# Nanobody substitutions against an eL8-family protein

The target is the ribosomal protein eL8/eL30/eS12/Gadd45 domain-containing protein from Oscillospiraceae.

Target sequence: MDKLLSALSLCRKAGALVMGFDAVAQSAKDGKARVVLLAADLAPGSHKKAVRFCEAAGMNAQMLPLTQQQLLAIVPKKTGVFAVTDKGLAQLVQRQIDAAGPKGQDAALSPNTNH

Starting nanobody binder, numbered sequentially along the chain: AVQLQASGGGFVQPGGSLRLSCAASGFTVSDYDFGWFRQAPGKEREFVSAIFAAGGSTYYADSVKGRFTISRDNSKNTVYLQMNSLRAEDTATYYCAAWRISLDGGPGAEDYWGQGTQVTVSS

In silico complex, binder last:
């Protein structure tokens, strides 16, 4: 979790983090967004719209295991939709999302899946 | 007071090498993530390299992969950027930054920037 927030902070420092629904939608339309990131508590209507504009742009929407309140650690106001515009930083963020996935589930009963 | 001091810049011919240093005071480098950034005149600041506190994982911008190496020396409380095979497009002011994020923190997570050091690659 701390590594995911650090990666997102790195994106912001690099000028590669787009914030807000309309700005992200425009970035996806312009072909600049490499990945679109959705806060865990994004309203269902906004979530659906974000998935739709990502599909139209031929790109992924990824759910963050972070609420808008937690994301205030890296952004100045509650924001539910983000994009990363640098290919390498988008890959770094994706790695941190993948690493955090098992931790974001109920760890008391089944922290691992059967395969 | 917390300070980051970037140093080691200079003039070098293409193909040359430089090592940048980011010396920290007021905090322990092993507890923080670090990044190198650069900005050429008239251009936006761009990411160069990062080293994360946990696990010591490193990451590089595509433009510098294979040429630059970031490292941490805890005994000197310093992060380094070894720059090899330098090119004219590497000319910029280089900045180091350190950060540590608290999950329950508000805006303004711990976030420190050093003064820049100039790297000039002239051909």
């Amino acid at each position: 979790m701390d590594k995911l927030l650090s990666a997102l902070s790195l994106c912001r420092k690099a000028g590669a983090l787009v914030m807000g629904f309309d700005a992200v939608a425009q970035s996806a339309k312009d072909g600049k967004a490499r990945v679109v990131l959705l806060a865990a508590d994004l309203a269902p209507g906004s979530h659906k719209k974000a998935v739709r504009f990502c599909e139209a742009a031929g790109m992924n929407a990824q759910m963050l295991p972070l609420t808008q309140q937690q994301l205030l650690a890296i952004v100045p106001k509650k924001t539910g939709v983000f994009a990363v515009t640098d290919k390498g930083l988008a890959q770094l963020v994706q790695r941190q999302i993948d690493a955090a996935g098992p931790k974001g589930q109920d760890a008391a009963l089944s922290p691992n899946t059967n395969h | 007071a917390v300070q980051l001091q970037a140093s080691g810049g200079g003039f070098v011919q293409p193909g040359g090498s430089l090592r940048l240093s980011c010396a920290a005071s007021g905090f322990t480098v092993s507890d923080y993530d670090f990044g190198w950034f650069r900005q050429a005149p008239g251009k936006e600041r761009e990411f160069v390299s990062a080293i994360f506190a946990a696990g010591g994982s490193t990451y590089y911008a595509d433009s510098v992969k294979g040429r630059f190496t970031i490292s941490r020396d805890n005994s000197k409380n310093t992060v380094y950027l070894q720059m090899n095979s330098l090119r004219a497009e590497d000319t910029a002011t280089y900045y180091c930054a350190a950060w540590r994020i608290s999950l329950d923190g508000g805006p303004g997570a711990e976030d420190y920037w050093g003064q820049g050091t100039q790297v000039t690659v002239s051909s």

All structures and changes in binding described here are computed predictions, not measurements.

## T28→S, W99→F and D111→E

In the binder's CDR3 loop, W99 hydrogen-bonds to the backbone of target S6 and lies against S6, L10 and K13. Binder D111 forms a salt bridge with target K13, while T28 in CDR1 makes no lasting contact. Does this variant bind more tightly than the starting design?

Result: No, predicted binding is far weaker, with no reliable pose. Phenylalanine's smaller ring and lack of a side-chain hydrogen-bond donor may be responsible.

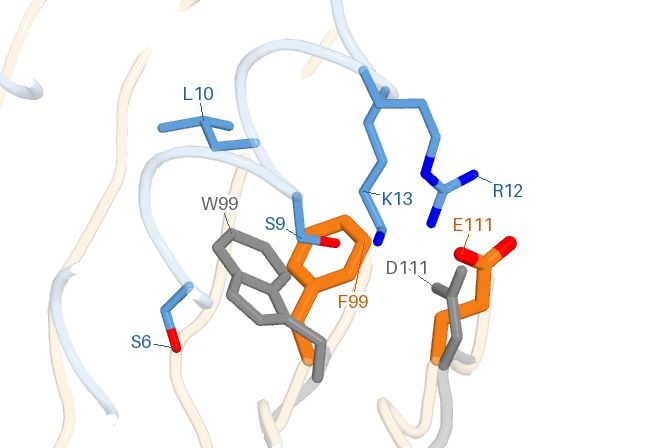
W99→F and D111→E are overlaid on the starting pose, with old side chains gray, new ones orange, and target residues, including S6, L10 and K13, blue. The close-ups each come from a single predicted structure, whose polar contacts are dashed; some don't hold up in repeat predictions, and the text doesn't count them.

## D33→Y, A54→E and D111→L

Binder D33 in CDR1 hydrogen-bonds to target S6, A54 in CDR2 touches target K3, and D111 pairs with target K13. Will these substitutions let the binder engage more strongly?

Result: No, it is predicted to engage far less strongly, and its placement is uncertain. Leucine cannot keep the salt bridge, and tyrosine may crowd target S6.

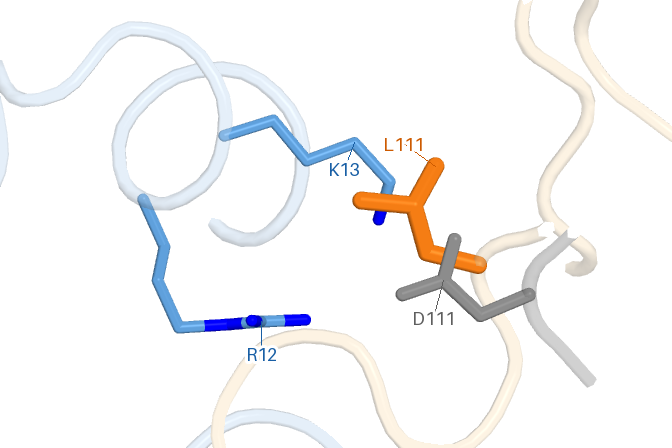
D111→L is overlaid on the starting pose beside target R12 and K13.

## A54→S, W99→R and D111→G

Binder A54 meets target K3, while W99 and D111 both contact target K13. How do these substitutions alter the interaction?

Result: The modelled interaction is greatly diminished, and no clear pose emerges. Adding a positive charge near target K13 while removing a negative one plausibly causes repulsion.

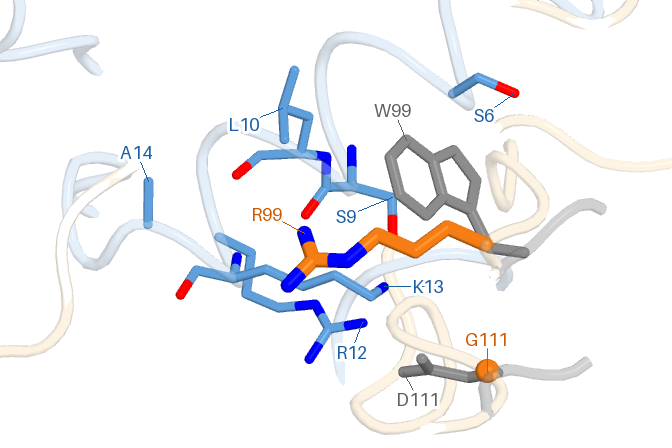
W99→R and D111→G are overlaid on the starting pose near target S6, L10 and K13.

## D33→G, G108→R, A109→L and D111→E

Binder D33 bonds to target S6 and D111 to target K13, whereas G108 and A109 in CDR3 have no steady partners. Does this combination tend to improve or spoil binding?

Result: It greatly improves predicted binding and becomes the best design so far. Binder E111 keeps the salt bridge and also rests against target K13. G33 makes no lasting contact, R108 grazes target A73, and L109 brushes target S9, K13 and A73.

The pose shifts, bringing binder F52 against target L10, I101 against target S6, and P107 against target L5. Glutamate's longer reach may suit this arrangement, but no substitution can be credited alone.

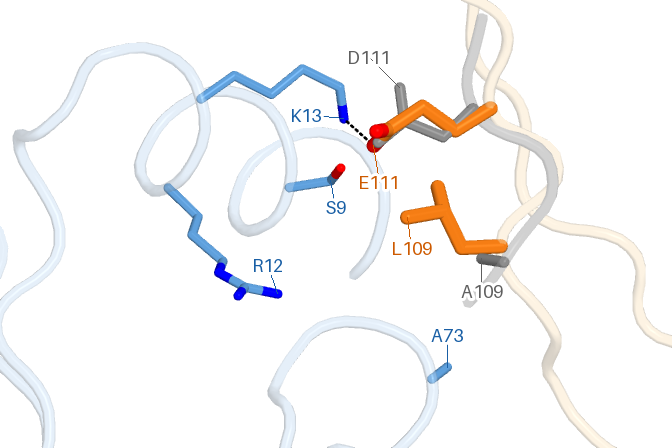
D111→E and A109→L appear with target S9, R12, K13 and A73.

## L109→H

Binder L109 only skims target S9, K13 and A73. Is it true or false that histidine here leaves binding weaker than in the best design so far?

Result: True, it is predicted to bind less well. H109 hydrogen-bonds to target S9 and the backbone of A73, and the loop's contacts rearrange. Binder L103 gains target L5 and Q70, P107 trades target L5 for L72, and I101 loses target D2 and S6. The new bonds may not repay the lost packing and the cost of stripping water from histidine.

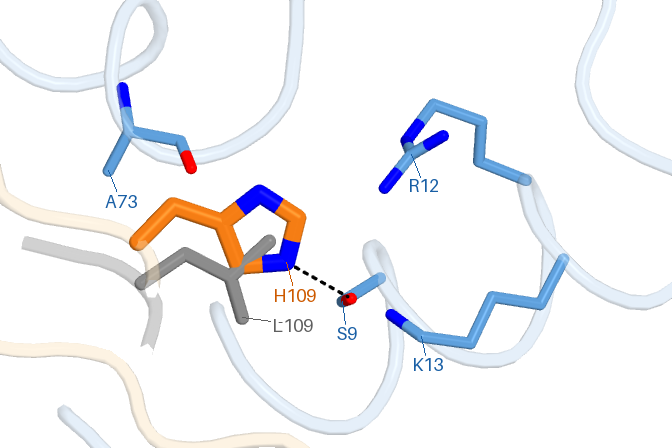
L109→H appears with target S9, K13 and A73.

## W99→H, I101→K, P107→I and L109→K

Within CDR3, W99 covers target S6, L10 and K13, and I101 meets target D2, L5 and S6. P107 lies against target M1, L5, Q70 and A73, while L109 makes only light contact. Do these substitutions improve, impair or maintain binding?

Result: They likely impair it severely, with no dependable pose predicted. Two lysines replace hydrophobic side chains, which may suit this partly nonpolar surface near target K13 poorly.

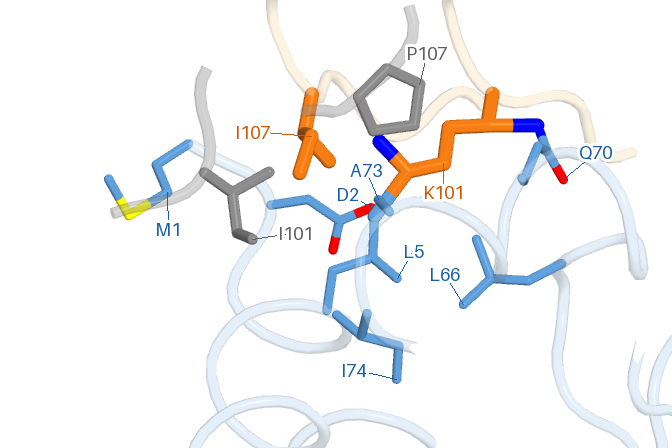
P107→I and I101→K appear with target D2, L5, Q70 and A73.

## L109→Y

Binder L109 sits loosely beside target S9, K13 and A73. Does a tyrosine variant bind more tightly than the best design so far?

Result: No, computed binding is far weaker, and the pose is unresolved. Together with the histidine result, this suggests that rigid rings fit here less well than leucine.

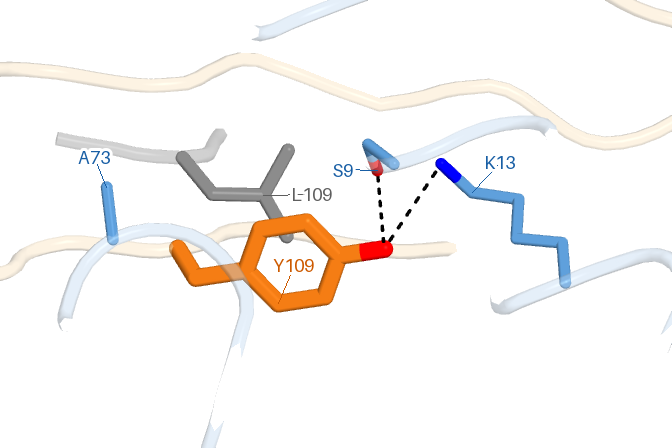
L109→Y appears with target S9, K13 and A73.

## F52→I, I101→L, L103→I and R108→Y

Binder F52 in CDR2 covers target S6, A7, L10 and L92. I101 and L103 share target D2, and R108 grazes target A73. Will this variant engage the target more strongly?

Result: No, predicted engagement is far weaker, without a settled pose. Three of the swaps stay hydrophobic but change shape, so a poorer fit is plausible, although the tyrosine could also contribute.

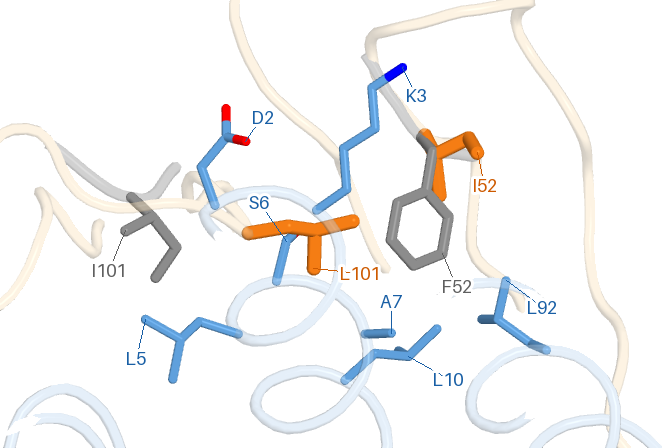
I101→L and F52→I are overlaid on the earlier pose near target D2, L5, L10 and L92.

## A50→M

The small binder residue A50 in CDR2 rests against target L10. How does methionine alter the interaction?

Result: The predicted interaction is sharply diminished, and the binder cannot be placed reliably. Alanine probably leaves room for target L10 that a longer side chain would take up.

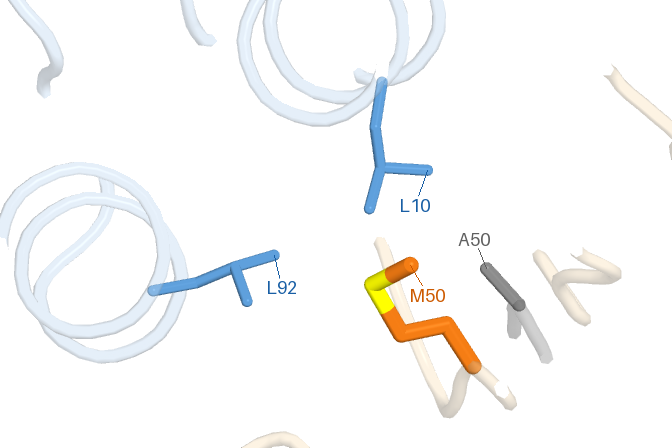
A50→M appears with target L10 and L92.

## F52→W, Y59→V, P107→L and R108→K

In CDR2, F52 reaches target L10 and L92 among others, and Y59 meets target L89 and L92. In CDR3, P107 rests on the patch around target A73, which R108 brushes. Do these substitutions tend to improve or spoil binding?

Result: They badly spoil predicted binding and leave the pose in doubt. Tryptophan may be too large, and losing proline may loosen the loop, but these effects cannot be separated.

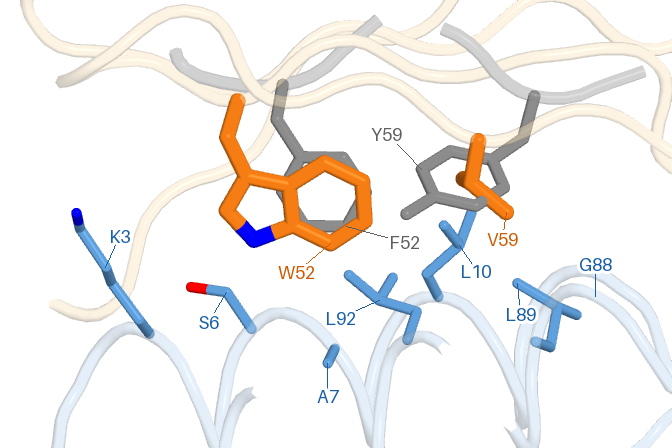
F52→W and Y59→V appear with target L10, L89 and L92.

## W99→L, I101→V and G106→D

Binder W99 and I101 together line the target helix from D2 to K13, while binder G106 has no stable contact. Is it true or false that this variant binds less well than the best design so far?

Result: True, it is expected to bind far less well, and no convincing pose is found. The smaller side chains at 99 and 101 probably cover less helix, and leucine lacks tryptophan's hydrogen-bonding ring.

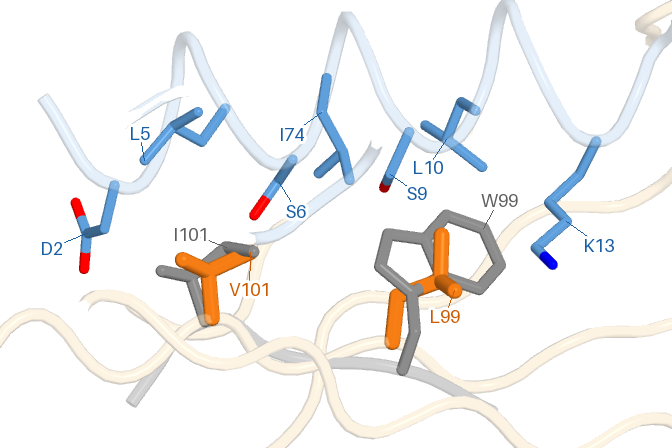
W99→L and I101→V appear with target L5, S6, L10 and K13.

## F52→P

The ring of binder F52 spans target S6, A7, L10 and L92. Does proline improve, impair or maintain binding?

Result: It likely impairs it greatly, with no trustworthy pose computed. Proline removes the aromatic surface facing the two target leucines and may also distort the CDR2 backbone.

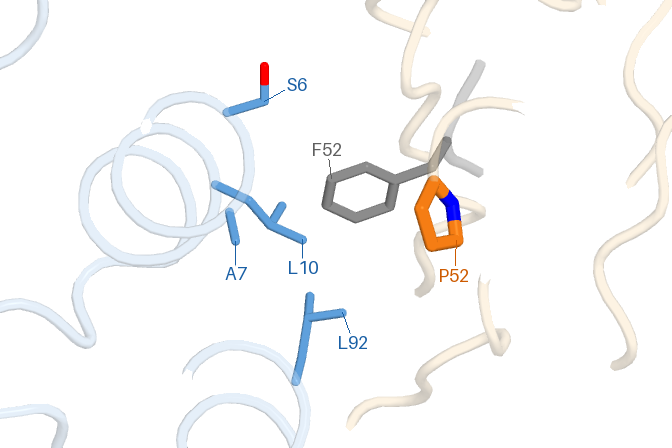
F52→P appears with target S6, A7, L10 and L92.

## G33→N

Binder G33 has no side chain and no regular contact with the target. Does an asparagine variant bind more tightly than the best design so far?

Result: Yes, it is predicted to bind more tightly, and N33 is carried forward. It hydrogen-bonds to target S6, and binder framework residue R45 gains a hydrogen bond to the backbone of target K13. Binder W99 keeps only its backbone bond among its hydrogen bonds to S6, and I101 loses touch with that serine. Restoring a polar partner at position 33 seems to outweigh those losses.

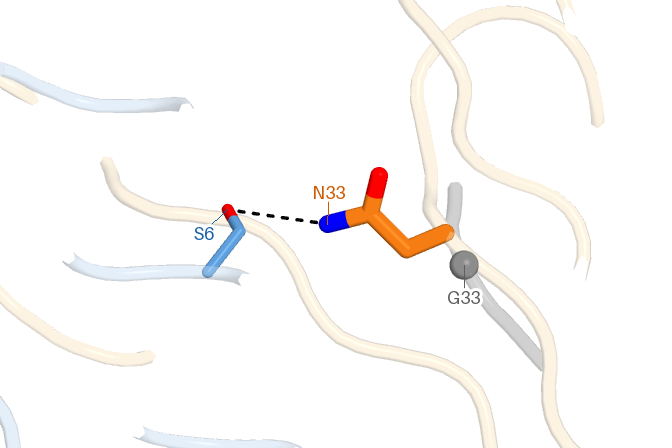
G33→N appears with target S6.

## N33→D, A54→I and Y59→L

Binder N33 bonds to target S6, while A54 and Y59 now only graze target K3 and R95, respectively. Will these substitutions let the binder engage more strongly?

Result: Yes, modelled engagement is stronger, making this the best design so far. D33 keeps the bond to target S6, I54 leans on target K3, and L59 settles against target L92. Binder W99 and I101 regain their lost contacts with target S6 and L103 meets target D2, although F52 loses target S6 and A7. The aliphatic side chains may suit leucine and the hydrocarbon stem of lysine, but the gain could also come from aspartate.

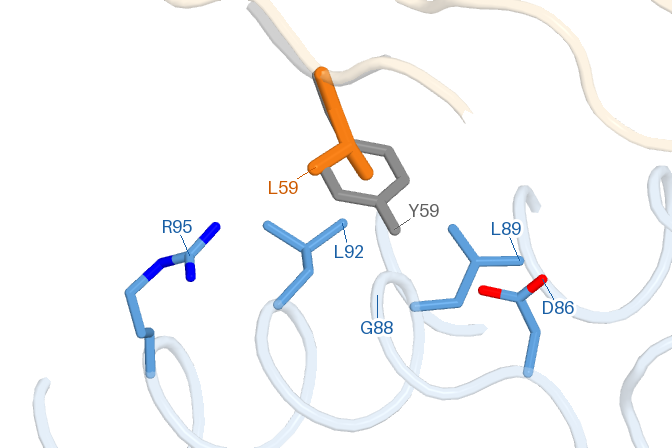
Y59→L appears with target L89, L92 and R95.

## D33→N

Binder D33 hydrogen-bonds to target S6. With binder I54 and L59 in place, how does asparagine alter the interaction?

Result: The computed interaction is greatly diminished, so D33 stays. N33 still bonds to target S6, but binder W99 again loses a hydrogen bond to that serine. Aspartate's side chain only accepts hydrogen bonds, so it may orient the serine hydroxyl to accept one from W99. Asparagine thus appears to be a partial substitute, better than glycine but poorer than aspartate.

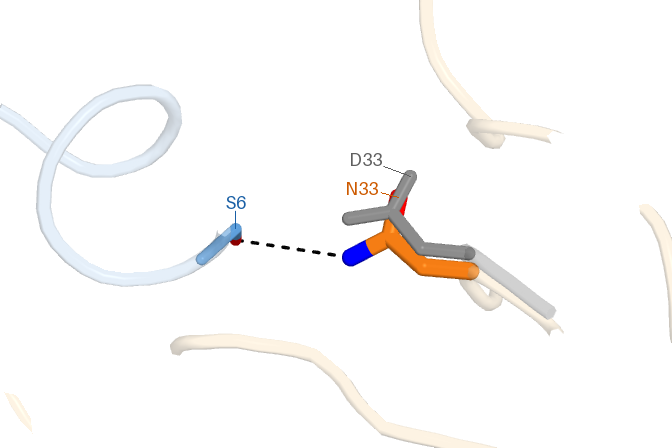
D33→N appears with target S6.

## I54→D, L59→E and W99→L

Binder I54 touches target K3, L59 touches target L92, and W99 spans target S6, L10 and K13. Does this combination tend to improve or spoil binding?

Result: It severely spoils predicted binding, leaving no well-defined pose. Any attraction between binder D54 and target K3 is probably outweighed by losing tryptophan or placing a charge beside target L92.

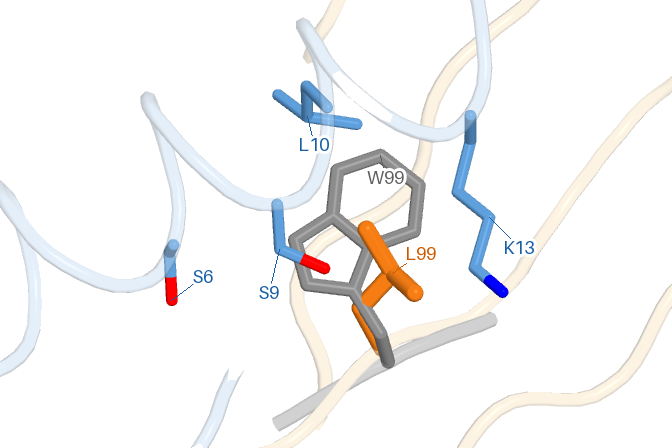
W99→L appears with target S6, S9, L10 and K13.

## F52→W, A97→G, P107→E and L109→Y

Binder F52 contacts target L10 and L92, and A97 in CDR3 contacts target K13. P107 meets target L5, Q70 and A73, while L109 skims target S9, K13, A73 and I74. Is it true or false that this variant binds less well than the best design so far?

Result: True, predicted binding is far poorer, and the binder's position is unclear. L109→Y is damaging alone in an earlier design and may suffice here, though the other substitutions could add to the loss.

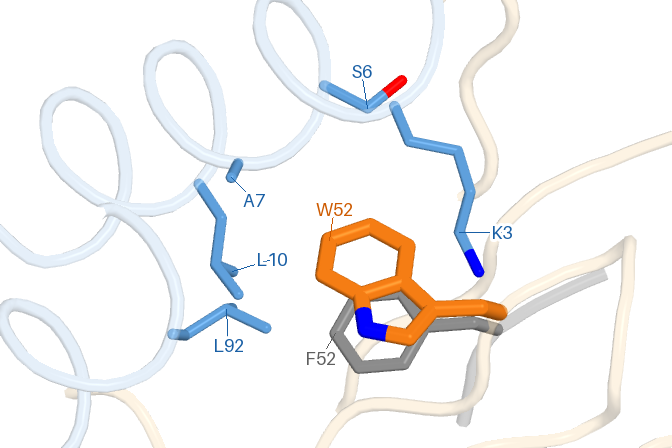
F52→W appears with target S6, A7, L10 and L92.

## The resulting design

The best design overall carries A54→I, Y59→L, G108→R, A109→L and D111→E, with aspartate at position 33 as in the start. It has a confidently modelled interface and is predicted to bind far better than the starting design.

Its sequence: AVQLQASGGGFVQPGGSLRLSCAASGFTVSDYDFGWFRQAPGKEREFVSAIFAIGGSTLYADSVKGRFTISRDNSKNTVYLQMNSLRAEDTATYYCAAWRISLDGGPRLEEYWGQGTQVTVSS

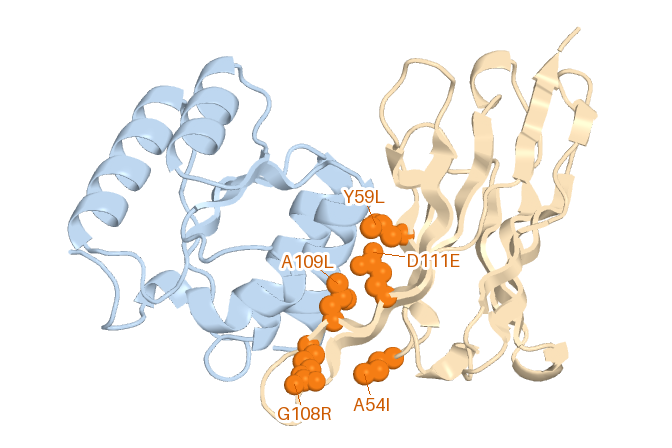
The whole complex shows the target in pale blue and the binder in pale orange, with side chains that differ from the start as orange spheres.

## What this target wants from a binder

The predictions favor a binder that grips the target helix bearing S6, L10 and K13. Target S6 is best served by aspartate at binder position 33, alongside tryptophan at 99. Every variant lacking W99 fares far worse, although each carries other substitutions too. Target K13 takes an acidic partner at binder position 111, with packing from A97, F37 and W113 and a bond to its backbone from R45.

Around this center, the predictions favor closely fitted hydrophobic side chains. Binder F37, F47, F52 and L59 cover target L10, L89 and L92, with a small residue at 50. Binder I54 meets target K3, while I101 and P107 cover target L5.

The changes to avoid are bulk at binder position 50, proline at 52, aromatic rings at 109 and, less certainly, new charges against the target's nonpolar patches. An added hydrogen bond may not help if it disturbs the surrounding fit.